# Substitutions in a minibinder against homogentisate 1,2-dioxygenase

The target was homogentisate 1,2-dioxygenase from Alphaproteobacteria.

Target sequence: MGQRLGTLVAGICLLAASGNALAQNANCPAGTNNLPPELGTWTARHPLTASASGMHAAPLEIGQAVDAQLQPTPNVRYIVRPEKPGGSVSYGGVMVFTVTRAGTYRVALGSGAWVDVLKDRKAIVSTGHGHGPDCSGIRKMVDFPLAPGRYTLQIAANGEAALPLMVARLP

Starting binder: MPRRPDVTDEDVDEMLKLLSAQYKLVRKQNPGLSPDEALELAIQQFLEAHQAPEGQGSPDDFTAEEAAELFRERQAQ

Predicted starting complex, target first:
Amino acid sequence: MGQRLGTLVAGICLLAASGNALAQNANCPAGTNNLPPELGTWTARHPLTASASGMHAAPLEIGQAVDAQLQPTPNVRYIVRPEKPGGSVSYGGVMVFTVTRAGTYRVALGSGAWVDVLKDRKAIVSTGHGHGPDCSGIRKMVDFPLAPGRYTLQIAANGEAALPLMVARLP
Amino acid sequence: MPRRPDVTDEDVDEMLKLLSAQYKLVRKQNPGLSPDEALELAIQQFLEAHQAPEGQGSPDDFTAEEAAELFRERQAQ
Repeated sequence: MGQRLGTLVAGICLLAASGNALAQNANCPAGTNNLPPELGTWTARHPLTASASGMHAAPLEIGQAVDAQLQPTPNVRYIVRPEKPGGSVSYGGVMVFTVTRAGTYRVALGSGAWVDVLKDRKAIVSTGHGHGPDCSGIRKMVDFPLAPGRYTLQIAANGEAALPLMVARLP
Repeated sequence: MPRRPDVTDEDVDEMLKLLSAQYKLVRKQNPGLSPDEALELAIQQFLEAHQAPEGQGSPDDFTAEEAAELFRERQAQ
């Protein structure tokens, strides 16, 4: 009469069970995001592969937040050299968008990456910049006064290939 | 190190991530440099690529001295 101990279920990676995500702000209550209405879609992100040049620039919809997949900086051919171009161990990219109503437009980013908005191959001067709202996941916001037309968004000097971003019209 | 009023912990973490990547590249490309020489070169190359003038960058910019001190503090942890 032998007892059969037949099943060795290997509990692989039990020590990995305490894998905590990196916390950006430990003081943020669960569910808090402090998003203003014009950025209310910030957490509903769509994938977008940023282009390495203006020739095939990926279209970005105003009011739509994206998880941008950026390119290694050495592979990016900027139309206007960013003032913060980033080194070979950084990431950037090019996107385009269309403005139909004049106003102030905000570029919101999940990092401190550099932002240029171009019209006719010239950089638009921003009217302001700063940190994003506490607990929002937005790290940087840059504001531009834009007339109707087609614009190029250049991102530079990001520390990772992935970057949450959006462009929104301010009320 | 005393923090400028408008620099957050997230700003420091982002800067140190970029600087650490640059430092590792410099060490790999220049194996004959001491750790301090490699850090000095990495900071120089980092600042050349990541200095932002007045537009959207001035609160987030770090000096060479700030970058070095913050890097060494992180390494000591």

All interfaces were modelled, and their effects on binding were predicted rather than measured.

## Thr8→Ser

Thr8→Ser ranked far lower than its parent, the starting binder. In the loop before helix 1, Thr8 had rested against the target's His131. Serine keeps the hydroxyl but lacks the methyl, which may have mattered against that ring, although the mutant gave no reliable pose to check.

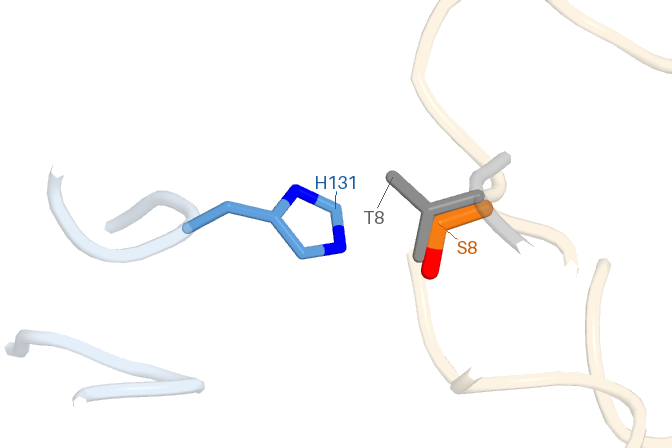
Thr8→Ser beside target His131, with the old side chain gray, the new one orange and the target blue. In every panel, a dashed line is a polar contact in that particular model; the text counts only contacts that most of the models share.

## Gln22→Ser and Leu25→Lys

Together, Gln22→Ser and Leu25→Lys in helix 1 came out behind in the prediction. Position 22 only grazed the target's Val89 either way. Lys25 kept leucine's contact with Val89 and added a hydrogen bond to target Ser88. A charge beside valine may have been unfavorable, but neither substitution was tested alone.

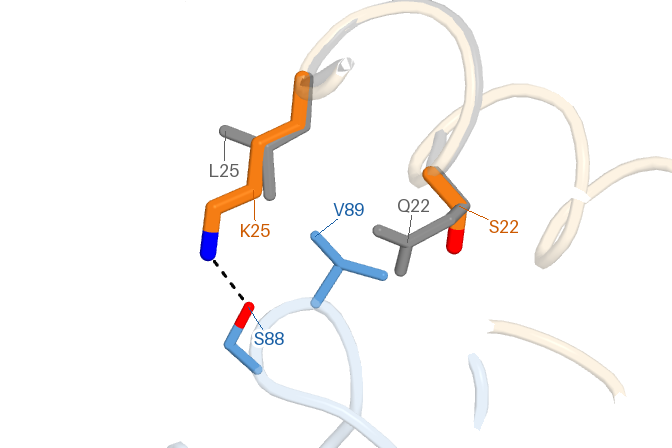
Gln22→Ser and Leu25→Lys near target Ser88 and Val89, with the old binder laid onto the new pose.

## Glu14→Gln and Leu25→His

The mutant carrying Glu14→Gln and Leu25→His ranked far lower and could not be placed with confidence. In the parent, Glu14 touched target Ser111 and hydrogen-bonded to the backbone of the adjacent Gly112, while Leu25 met target Val89. Losing either the carboxylate or the aliphatic side chain could have been responsible.

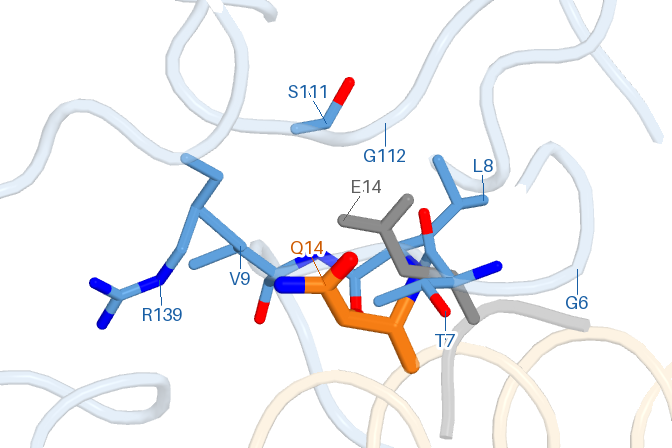
Glu14→Gln with target Ser111, Gly112 and Arg139.

## Glu14→Tyr

Glu14→Tyr alone fell far behind in the prediction, leaving no dependable pose. A bulky, neutral ring was probably a poor replacement for a carboxylate accepting a hydrogen bond from the target's Gly112 backbone.

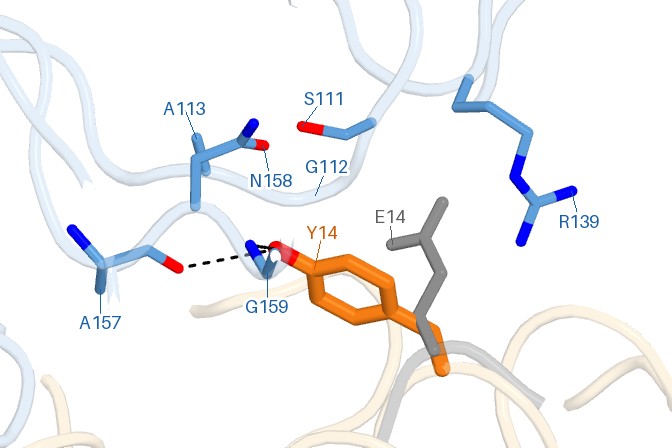
Glu14→Tyr among target Ser111, Gly112, Arg139 and Asn158.

## Asp6→Tyr and Pro53→Leu

Two loop substitutions, Asp6→Tyr and Pro53→Leu, ranked far below the parent. Asp6 had only brushed target His131, Pro53 had no consistent partner, and the mutant's placement was uncertain. The contacts did not explain so large a drop.

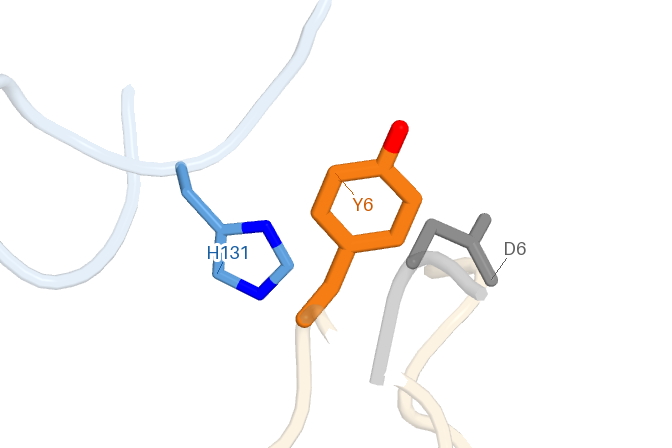
Asp6→Tyr near target His131.

## Glu10→Gln and Pro53→Arg

With Glu10→Gln and Pro53→Arg, the mutant ranked about level with the parent and was not kept. In helix 1, Gln10 stayed against target Arg139 and added a hydrogen bond to it. The backbones of binder Arg53 and Glu54 gained hydrogen bonds to target Glu83, as did that of Gly57 to target His129. These extra bonds brought no net predicted benefit.

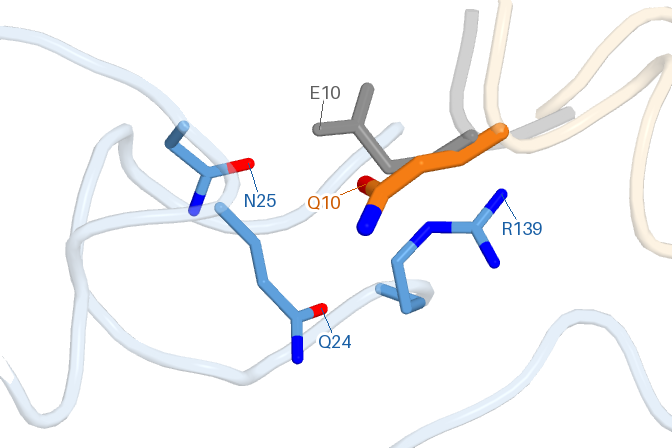
Glu10→Gln with target Gln24, Asn25 and Arg139.

## Asp11→Gln and Gln56→Asn

Asp11→Gln with Gln56→Asn came out far behind in the prediction, without a trustworthy pose. Asp11 in helix 1 had hydrogen-bonded to target His131. From the loop after helix 2, Gln56 had lain against target Trp114, Val115, His129, Lys140 and Val142, hydrogen-bonding to Lys140 and the Val115 backbone. The shorter asparagine may not have reached these partners, though the lost acid at 11 could also have mattered.

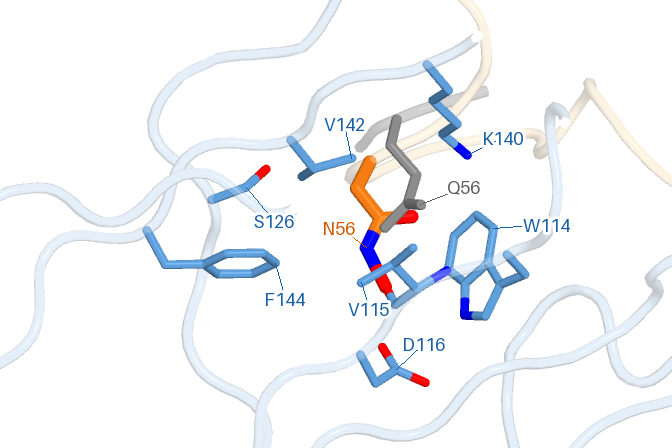
Gln56→Asn among target Trp114, Val115, Lys140 and Val142.

## Ala49→Asp

Ala49→Asp ranked higher and became the parent. This helix 2 position kept its contact and main-chain hydrogen bond with target Gly86, and now also touched Gly87. The binder's His50 exchanged its contact with target Lys84 for packing and a hydrogen bond at Ser90, while Gln56 lost touch with target Val142. The exposed backbone of the target's glycine-rich loop plausibly suited a small polar side chain.

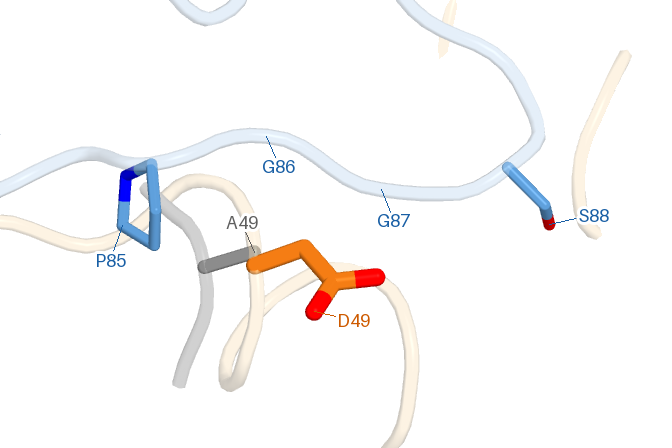
Ala49→Asp beside target Pro85, Gly86, Gly87 and Ser88.

## Glu10→Lys and Leu18→Phe

The prediction put Glu10→Lys with Leu18→Phe far behind the new parent. Lys10 still touched target Arg139 but lost a backbone hydrogen bond to it and brought like charges together. In helix 1, Phe18 spread from target Gly159 onto Ser90, Ala157 and Asn158, while binder His50 lost its hold on Ser90. Repulsion, crowding by the ring, or both may have outweighed the broader contact.

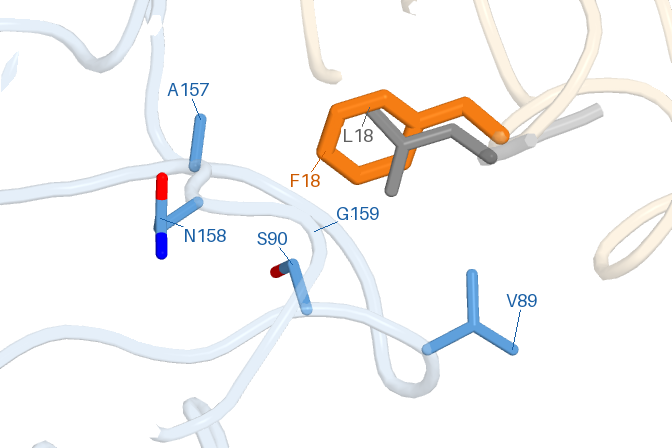
Leu18→Phe with target Ser90, Ala157, Asn158 and Gly159.

## Leu18→Ala and Ala21→Ile

Leu18→Ala plus Ala21→Ile ranked far lower, and no convincing complex emerged. These helix 1 residues had met target Gly159 and Val89, respectively. Shrinking one may have left a gap, and branching the other may have caused a clash.

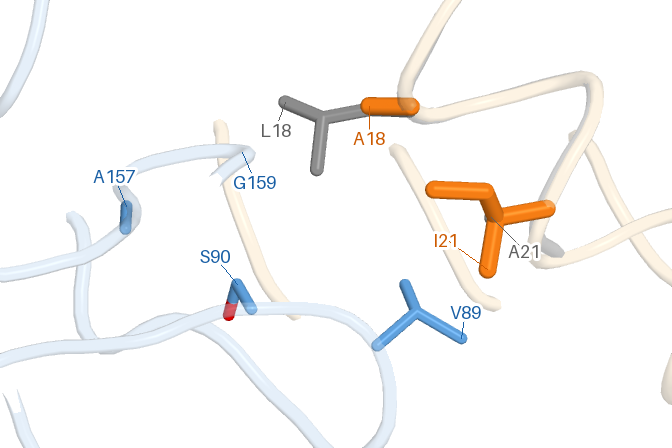
Leu18→Ala and Ala21→Ile near target Val89 and Gly159, with the mutant laid onto the parent's pose.

## Gly55→Lys

Gly55→Lys came out far behind in the prediction. The loop glycine had only skimmed target Trp114 and His129, whereas Lys55 hydrogen-bonded to His129 through its backbone. The binder shifted, bringing Leu18 onto target Ser90 and Pro53 onto target Glu83, but Thr8 and Asp11 lost their packing against target His131, and His50 left target Gly86. Glycine probably allowed a loop shape that lysine disfavored.

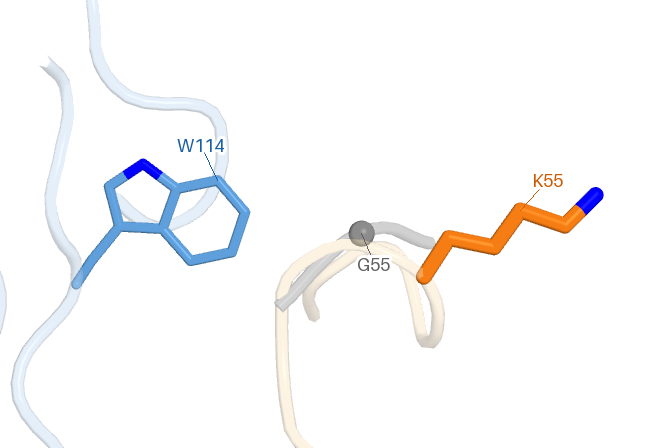
Gly55→Lys beside target Trp114.

## His50→Phe and Ser58→Gly

His50→Phe and Ser58→Gly came out ahead in the prediction, and both loop substitutions were carried forward. Phe50 gave up the hydrogen bond to target Ser90 but still lay against Gly86, Ser90 and Ala157, adding Gly87 and Val89. Binder Gln56 regained target Val142. Position 58 had no lasting contact before or after, so the gain could have reflected wider ring packing or a freer backbone.

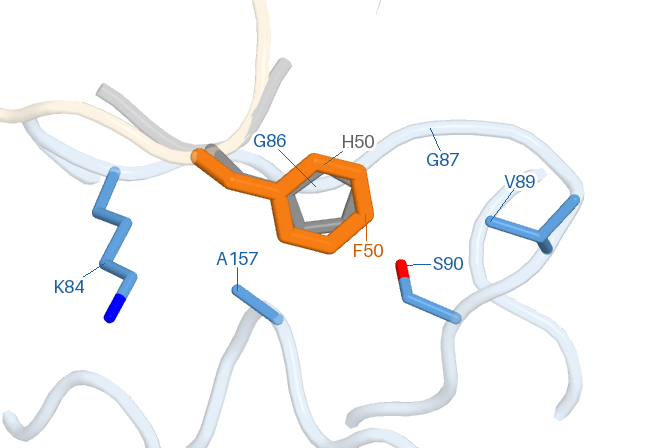
His50→Phe among target Gly86, Gly87, Val89, Ser90 and Ala157.

## Glu10→Asp and Glu14→Ala

Combining Glu10→Asp with Glu14→Ala gave a mutant that ranked lower. Asp10 preserved the contacts with target Arg139. Ala14 merely grazed that arginine, losing the salt bridge Glu14 made to it in this parent, along with the contacts to target Ser111 and Gly112. That loss seemed the likelier cause, and a new salt bridge from binder Asp61 to target Lys84 did not compensate.

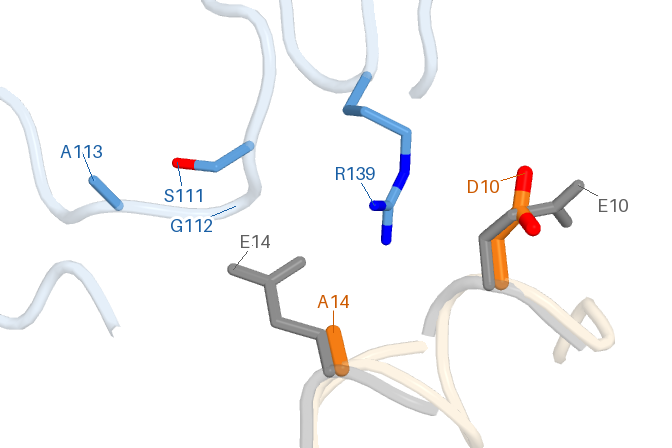
Glu10→Asp and Glu14→Ala with target Ser111, Gly112 and Arg139.

## Asp9→Ile and Glu10→Tyr

Asp9→Ile with Glu10→Tyr finished behind the parent in the prediction. Asp9 had no regular partner, and Ile9 only brushed target Leu22. Tyr10 lay against target Gln24, Asn25 and Arg139 but lost the backbone hydrogen bond to the arginine. The pose moved, Asp11 and Glu14 lost their salt bridges to target Arg139, and Leu25 left target Val89, which probably cost more than the ring added.

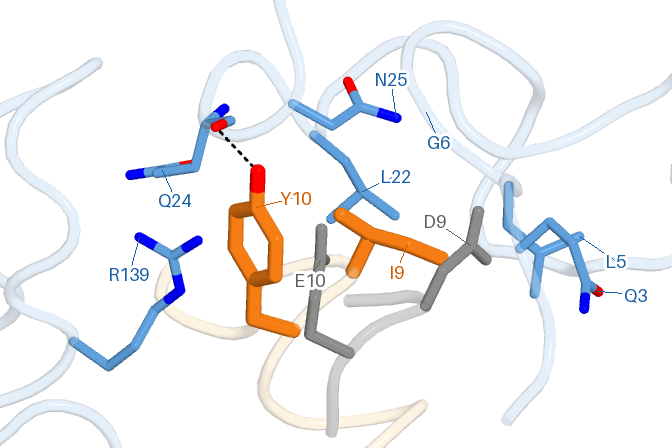
Asp9→Ile and Glu10→Tyr near target Leu22, Gln24, Asn25 and Arg139.

## Phe50→His and Pro59→Ile

Phe50→His with Pro59→Ile ranked higher and was kept. His50 recovered its hydrogen bond to target Ser90 and stayed against Gly86, giving up Gly87, Val89 and Ala157. Binder Leu18 gained target Val89, and Gln56 lost target Val142. Loop position 59 made no persistent contact in parent or mutant, so any contribution from it was presumably indirect.

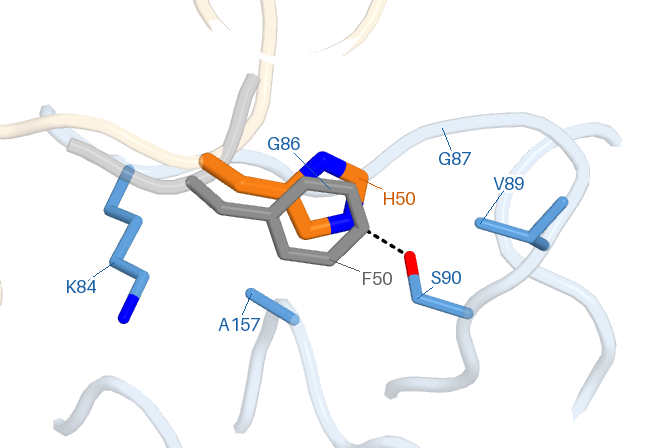
Phe50→His with target Gly86, Val89, Ser90 and Ala157.

## Ala49→Asp, Ser58→Gly and Pro59→Ile together

That mutant was the best design, ranking far higher than the start with a confidently predicted interface.

Final binder: MPRRPDVTDEDVDEMLKLLSAQYKLVRKQNPGLSPDEALELAIQQFLEDHQAPEGQGGIDDFTAEEAAELFRERQAQ

With histidine restored at 50, only Ser58→Gly and Pro59→Ile separated it from the Ala49→Asp mutant. The later gains therefore appeared to rest on that pair, perhaps through loop shape. In the final model, the neighboring Gly57 backbone hydrogen-bonded to target His129, and Asp60 formed a salt bridge with target Lys84.

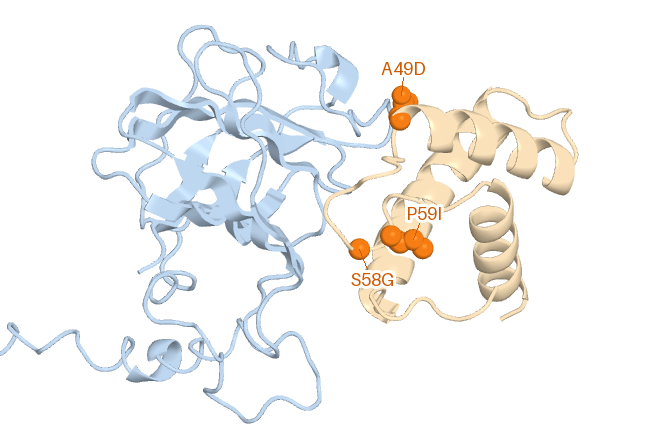
The final complex, with the target pale blue, the binder pale orange and the side chains that differ from the start as orange spheres.

## What the target wants from a binder

The predictions favored threonine at binder position 8 against target His131, and acids at 11 and 14 facing target His131, Arg139 and the Gly112 backbone. Further along helix 1, the best design retained Lys17 opposite target Glu160, and the aliphatic Leu18 and Ala21 against target Val89. Asp49 and a ring at 50, histidine or phenylalanine, suited the target's Gly86–Ser90 loop. Gln56 supplied a long amide reaching target Trp114, Val115 and Lys140, from a loop that did best with Gly55, Gly58 and Ile59.

The clearest things to avoid were serine at 8, tyrosine at 14 and lysine at 55, each tested alone. Paired substitutions also argued, less directly, against lysine or tyrosine at 10, resizing 18 and 21, polar residues at 25 and shortening 56. Added contacts often failed to improve predicted binding when those around target His131 or Arg139 were lost.